Scientist: The starting design is a 71-residue minibinder against L-dopachrome isomerase from Spodoptera.

Target: MPIFKLFTNLPKSQIPTDFVNKILPVLSRTVKKPAHLFICMVSSDCSLSFGGNSTDPSAVATLESIGNFGVEENRIIAKEVTEFIEKELGIPRDNFLMSFYDKRGRDIAKGGVTRFPAT

Starting binder: SLYEMAKGYQVKDIDTVSDTAFDLMEDAKSEEEIQIVFRIIKGLMKILSEKEQKMVISYLKMLAKIQRKKL

In silico complex, binder last:
Amino acid sequence: MPIFKLFTNLPKSQIPTDFVNKILPVLSRTVKKPAHLFICMVSSDCSLSFGGNSTDPSAVATLESIGNFGVEENRIIAKEVTEFIEKELGIPRDNFLMSFYDKRGRDIAKGGVTRFPAT
Amino acid sequence: SLYEMAKGYQVKDIDTVSDTAFDLMEDAKSEEEIQIVFRIIKGLMKILSEKEQKMVISYLKMLAKIQRKKL
Repeated sequence: MPIFKLFTNLPKSQIPTDFVNKILPVLSRTVKKPAHLFICMVSSDCSLSFGGNSTDPSAVATLESIGNFGVEENRIIAKEVTEFIEKELGIPRDNFLMSFYDKRGRDIAKGGVTRFPAT
Repeated sequence: SLYEMAKGYQVKDIDTVSDTAFDLMEDAKSEEEIQIVFRIIKGLMKILSEKEQKMVISYLKMLAKIQRKKL
């Protein structure tokens, strides 16, 4: 169950209403997990200082997954996500930062069931 | 297919085997597919210790019980 969160200072009116679904093929292709397993959310109208700049379009994102991360894997994910954000939202790539969180099975639960066997 | 889905998963430890098991089982649409999940995970878990393999099998049985209620 990968989780993608995007926070941006863009107003809601500038976020395509289908953005959270349009990014799924990009995430699925690069993380190599089925698109329907992703939780994606976008928060617009954020008070955001990107290195002291609070007026230019900018964003910060987090991506969580149990595995499927690594040096080369994350480089590819970052490249394709950054290109998609720039194309779809008009946020310059130098104003976009994302961080990766490689989770353990005990850290993720769905339907009250963790991703780790009980002992 | 469940086989194609499984190919995308990094498998290196009990956490990644268990994550794969959960996702595959949730997508199983029939008892036949539930058995396919068991076959796939039994192959993947061979990188694990015997103790960990027993934990994964117990986990699969629990996941299968949950999934059968949804079919």

How does it sit?

Colleague: All the structures and binding outcomes here are computed, not measured. Binder helix 2 supplies most of the contacts, with D19, D23 and E26 facing the target's positively charged K33, R115 and K110. Helix 1 and the following loop meet target P34 and N68, while helix 4 lies against the target's tail around P117. Each candidate is compared with the baseline, the best design so far.

Scientist: In helix 4, binder Y59 hydrogen-bonds to the target's T114 backbone and lies against R115, F116 and P117, while L63 grazes V113. True or false: Y59L/L63D would boost affinity.

Colleague: True, predicted affinity goes up, and this becomes the baseline. L59 touches only P117, D63 has no steady partner, and binder D15 and F22 lose some packing. The contacts don't explain the gain, and neither substitution can be credited alone.

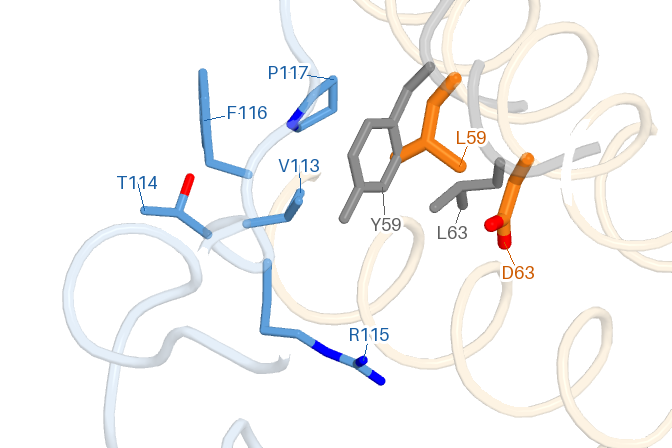
Y59L/L63D beside target V113 through P117, with old side chains gray, new ones orange and target residues blue. The close-ups each come from a single predicted structure, whose polar contacts are dashed; the text counts only contacts that most of the models share.

Scientist: Binder S18, in helix 2, rests against target P117. What does S18L do to affinity?

Colleague: It lowers it sharply in the prediction. The binder shifts pose, with L18 against target P34. A greasy, branched side chain here may favor a different seating.

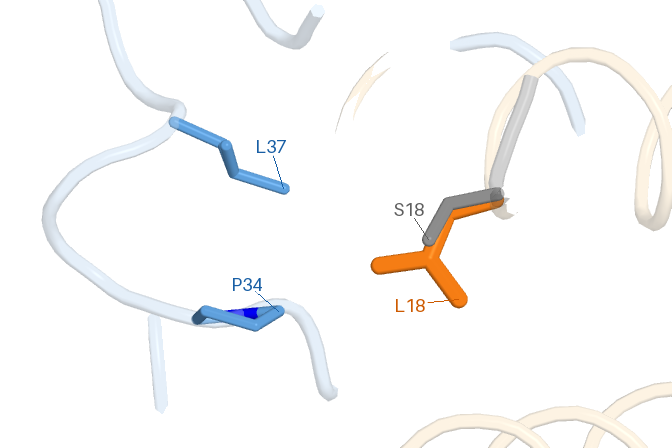
S18L with the designs superimposed, showing target P34 and L37.

Scientist: Binder G8 ends helix 1 and Q10 sits in the next loop. Both hydrogen-bond to target N68, and Q10 also to the F69 backbone. Is G8R/Q10K a better binder?

Colleague: No, it's predicted to be far poorer. R8 reaches target S28 and K32, and K10 forms a salt bridge with E73, but binder K12 loses its bridge to target D102. Added positive charge may suit this lysine-bearing surface badly, though the substitutions can't be separated.

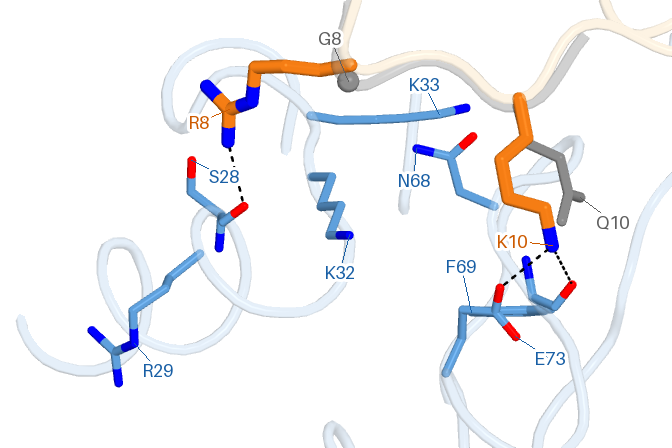
G8R/Q10K near target S28, K32, N68, F69 and E73.

Scientist: Besides that Q10, there's binder D27 in helix 2, hydrogen-bonded to target H36. Would Q10I/D27L hold the target more firmly?

Colleague: No, less firmly, by the prediction. I10 touches target N68 and E73, and L27 touches P34, H36 and L37. But these hydrocarbon side chains can't hydrogen-bond, and binder K12 again loses target D102. The packing probably doesn't repay the lost polar contacts.

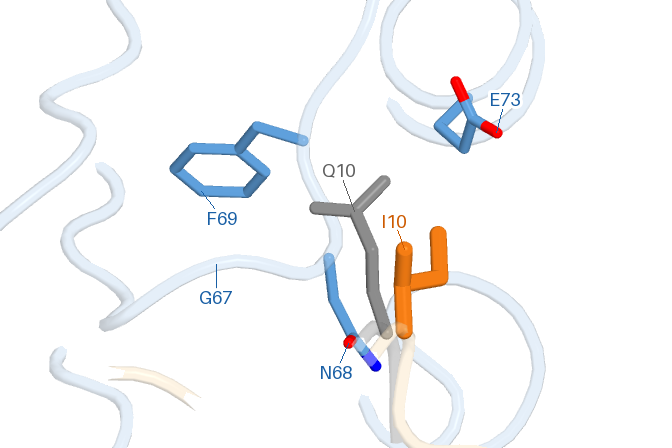
The Q10I site of Q10I/D27L, with target N68, F69 and E73.

Scientist: How would D27S alone, at that contact with target H36, change engagement?

Colleague: It weakens predicted engagement. Serine still hydrogen-bonds to H36, so aspartate's charge or reach may matter beyond the bond itself.

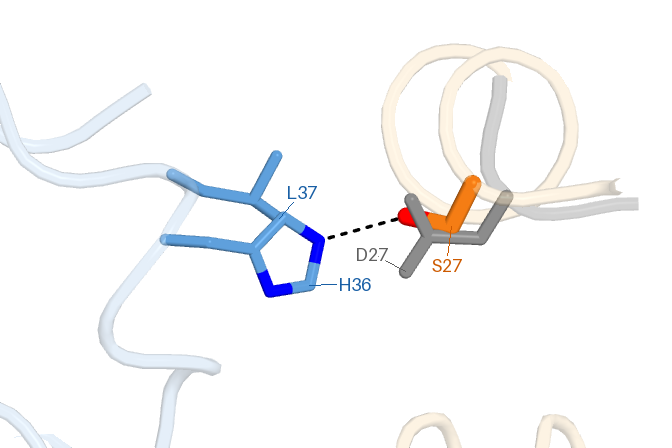
D27S beside target H36 and L37.

Scientist: Binder Y9, in the loop, lies against target K33 and P34. Is Y9F a stronger binder?

Colleague: No, it's predicted to be much weaker. F9 keeps both contacts and adds target L37. The missing hydroxyl evidently matters, but the contacts don't show why.

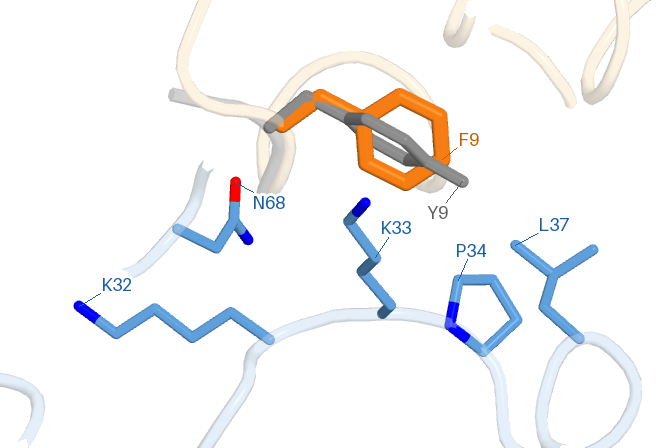
Y9F near target K33, P34 and L37.

Scientist: Binder M55, in helix 4, meets target F116, P117 and T119. True or false: M55F would boost affinity.

Colleague: False; predicted affinity stays level, so M55 stays. F55 has the same partners. Binder F22 and S58 gain contacts with the tail as I14 and S18 lose P117, which looks like an even trade.

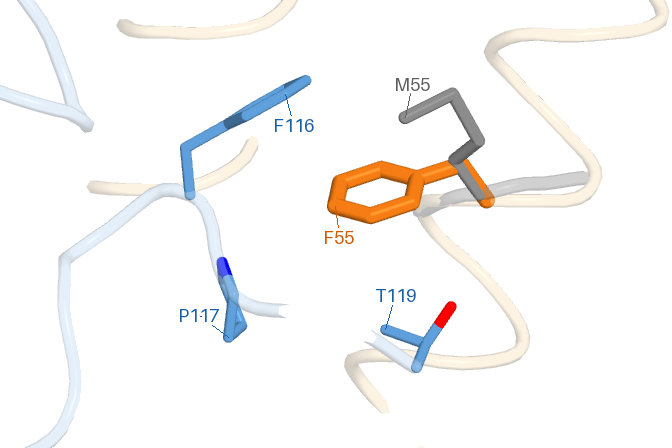
M55F against target F116, P117 and T119.

Scientist: Binder D15, in helix 2, touches target R104 and hydrogen-bonds to the G105 backbone. What does D15S do to affinity?

Colleague: It lowers the predicted affinity. Serine keeps both contacts, and binder S18 gains a bond to the target's R115 backbone. Losing a negative charge near R104 is a plausible cost.

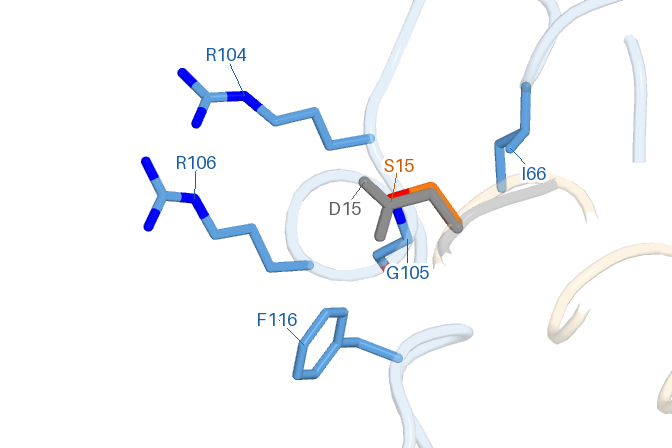
D15S near target R104, G105 and R106.

Scientist: In helix 2, binder I14 lies against target F116 and P117, while D19 touches I66 and forms salt bridges with K33 and R115. Is I14T/D19F a better binder?

Colleague: No, it's predicted to be far poorer, with no reliable placement on the target. It shrinks a hydrophobic contact and removes a charge, and either could be responsible.

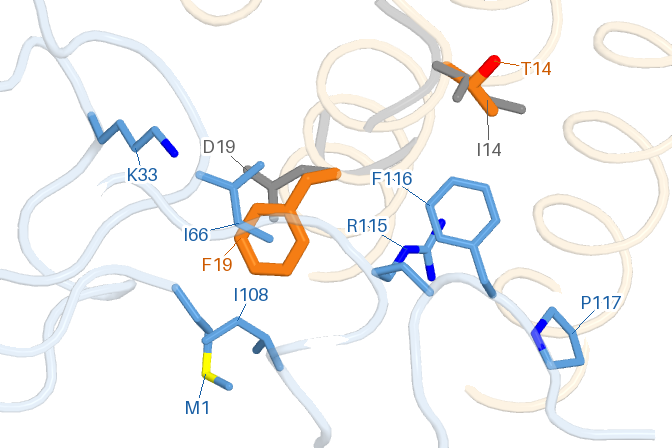
I14T/D19F with target K33, I66, R115, F116 and P117.

Scientist: Further along, binder F22 rests on target R115, and D23 pairs with that arginine and touches L37. Would F22Y/D23F hold on more firmly?

Colleague: No, far less firmly in the model, which can't settle on a pose. Losing the salt bridge is a likely cost, but the tyrosine may contribute too.

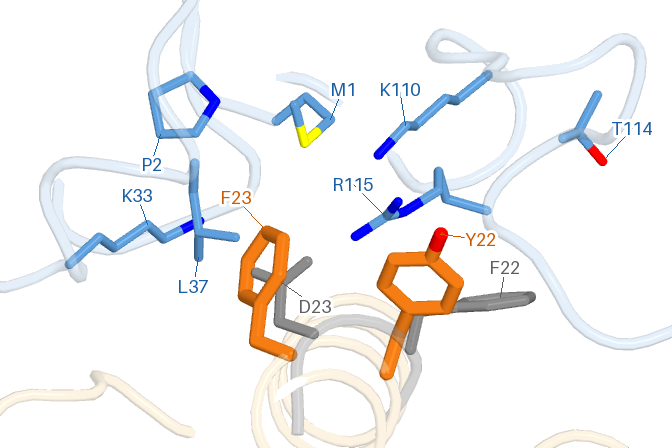
F22Y/D23F near target L37, K110 and R115.

Scientist: Take that same D23 with binder L59, which touches target P117. How would D23Q/L59M change engagement?

Colleague: It greatly weakens predicted engagement, leaving the pose uncertain. Glutamine is polar but can't form a salt bridge with target R115. That again suggests the acid matters, though L59M isn't ruled out.

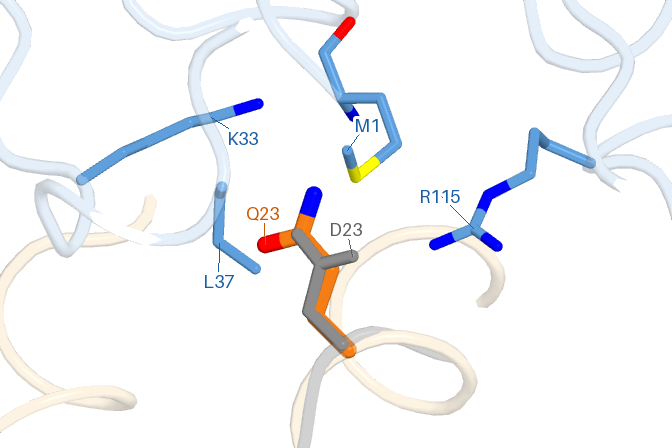
The D23Q site of D23Q/L59M, with target K33, L37 and R115.

Scientist: Binder D19 bridges target K33 and R115, and M55 covers the tail. Is D19Y/M55Q a stronger binder?

Colleague: No, it's predicted to be much weaker, with no dependable arrangement. Tyrosine removes the charge and glutamine makes a hydrophobic contact polar, so both may hurt.

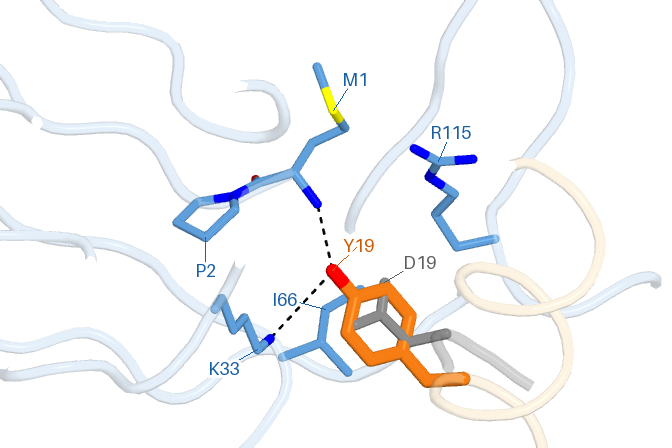
The D19Y site of D19Y/M55Q, with target K33, I66 and R115.

Scientist: Back to binder S18, against target P117. True or false: S18Q would boost affinity.

Colleague: False; predicted affinity stays level, and S18 remains. Q18 only brushes target R115. Binder F22 and L59 gain tail contacts while I14 and M55 lose P117. Since glutamine is tolerated, leucine's problem was probably its shape or greasiness rather than size alone.

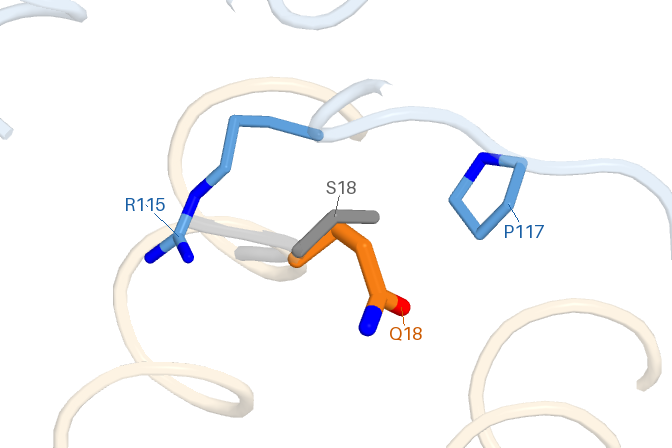
S18Q near target R115 and P117.

Scientist: Binder F22 has its ring against target R115. What does F22E do to affinity?

Colleague: It lowers it steeply in the prediction, despite a new salt bridge with R115. This position may need a nonpolar surface against the arginine, and another acid could repel binder D19, D23 and E26.

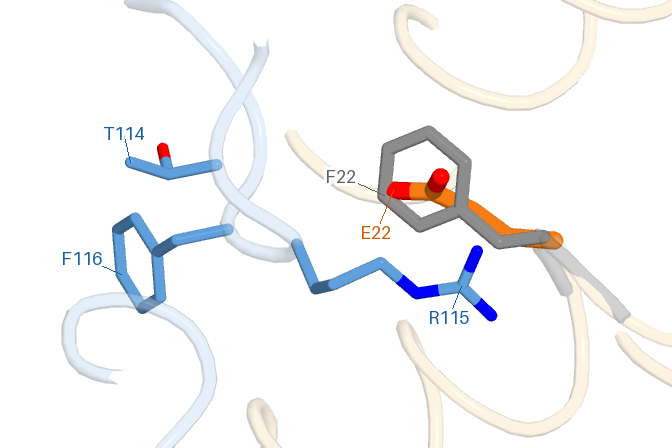
F22E beside target T114, R115 and F116.

Scientist: Binder Q10 bonds to target N68 and F69, and D19 to K33 and R115. Is Q10D/D19K a better binder?

Colleague: No, it's predicted to be far poorer, and its position is unresolved. Lysine would face positive target residues, making repulsion likely, though Q10D may share the blame.

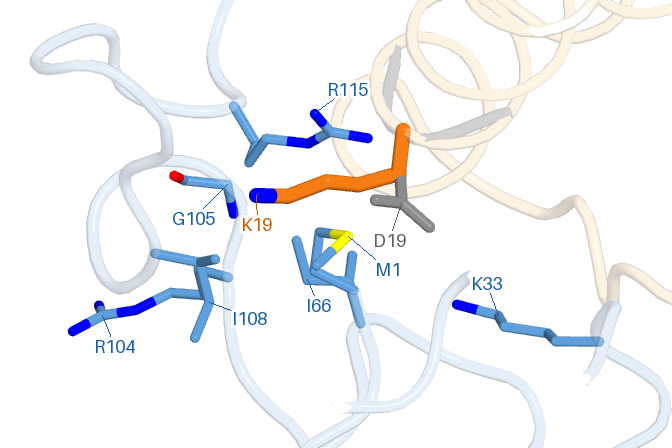
The D19K site of Q10D/D19K, overlaid on the baseline pose, with target K33, I66 and R115.

Scientist: Binder G8 bonds to target N68 through its backbone. Would G8P hold on more firmly?

Colleague: No, less firmly, as modelled. The bond survives, P8 touches target K32, and binder F22 picks up V113. Proline's rigid ring may strain the end of helix 1, where glycine is accommodating.

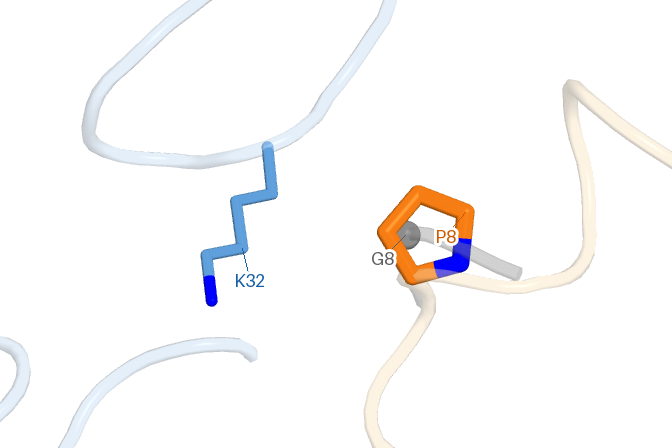
G8P beside target K32.

Scientist: How would F22M, at the binder's contact with target R115, change engagement?

Colleague: It leaves predicted engagement essentially unchanged, so F22 stays. Methionine also lies against R115. Alongside F22E, this suggests that nonpolar bulk matters more than an aromatic ring.

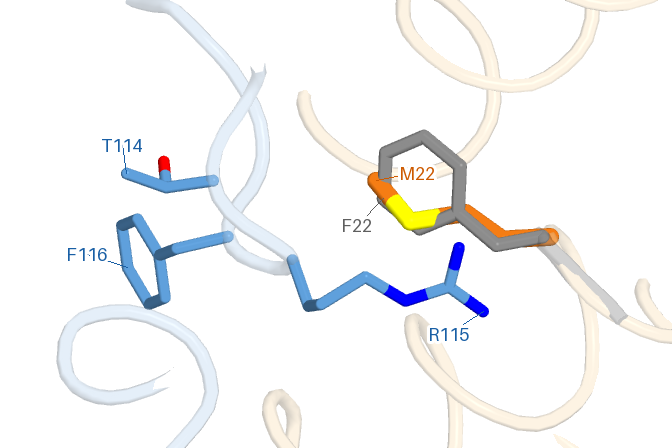
F22M beside target T114, R115 and F116.

Scientist: Binder Y9 touches target K33 and P34, and D27 bonds to H36. Is Y9K/D27S a stronger binder?

Colleague: No, it's predicted to be much weaker, without a trustworthy pose. D27S alone costs less, so Y9K probably adds harm, perhaps by replacing the ring with a positive charge beside target K33.

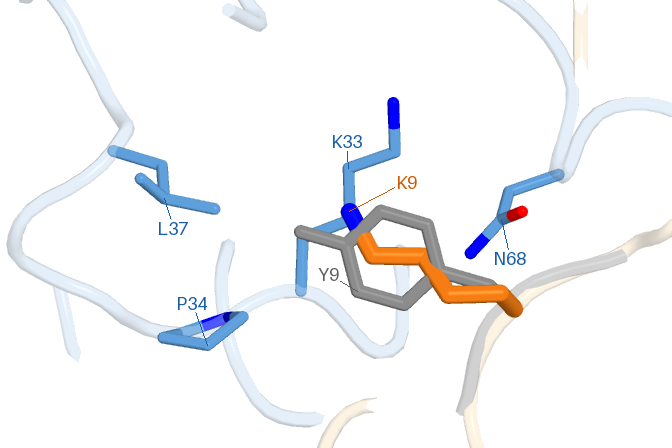
The Y9K site of Y9K/D27S, with target K33, P34 and L37.

Scientist: Binder D19 touches target I66 and pairs with K33 and R115. True or false: D19E would boost affinity.

Colleague: True, predicted affinity goes up, and this becomes the baseline. E19 keeps I66 and the R115 bridge, gives up K33, and hydrogen-bonds to the backbone of target M1. The extra methylene probably lets the same charge reach a better position.

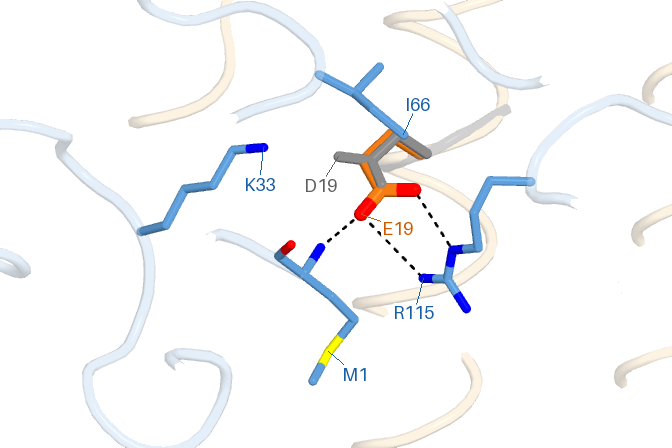
D19E among target M1, K33, I66 and R115.

Scientist: Which design comes out best overall?

Colleague: Y59L/L63D/D19E. It is predicted to bind better than the start, and its interface is modelled with confidence.

Final binder: SLYEMAKGYQVKDIDTVSETAFDLMEDAKSEEEIQIVFRIIKGLMKILSEKEQKMVISLLKMDAKIQRKKL

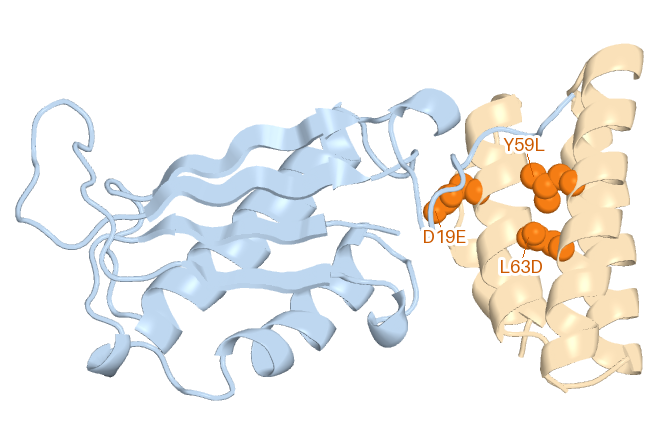
The final complex, with the target pale blue, the binder pale orange and the side chains that differ from the start as orange spheres.

Scientist: So what does this target want from a binder?

Colleague: The predictions favor acids along helix 2, facing a positive surface: E19 and D23 at target R115, D15 near R104, and D27 at H36. The case for D23 rests on paired substitutions. Binder E26 and K12 also form salt bridges, with target K110 and D102, but neither is varied.

Binder position 22 does best with nonpolar bulk, phenylalanine or methionine. The target's F116 and P117 are covered by hydrophobic side chains: I14, methionine or phenylalanine at 55, and L59, whose benefit is seen only together with D63. Around the binder's loop, the predictions favor keeping G8, Y9 with its hydroxyl, and Q10 against the target backbone. Position 18 accepts serine or glutamine.

They argue against removing or reversing those negative charges, and against leucine at 18, proline at 8 or glutamate at 22. Extra contacts are no guarantee, since several candidates gain them and still lose predicted affinity.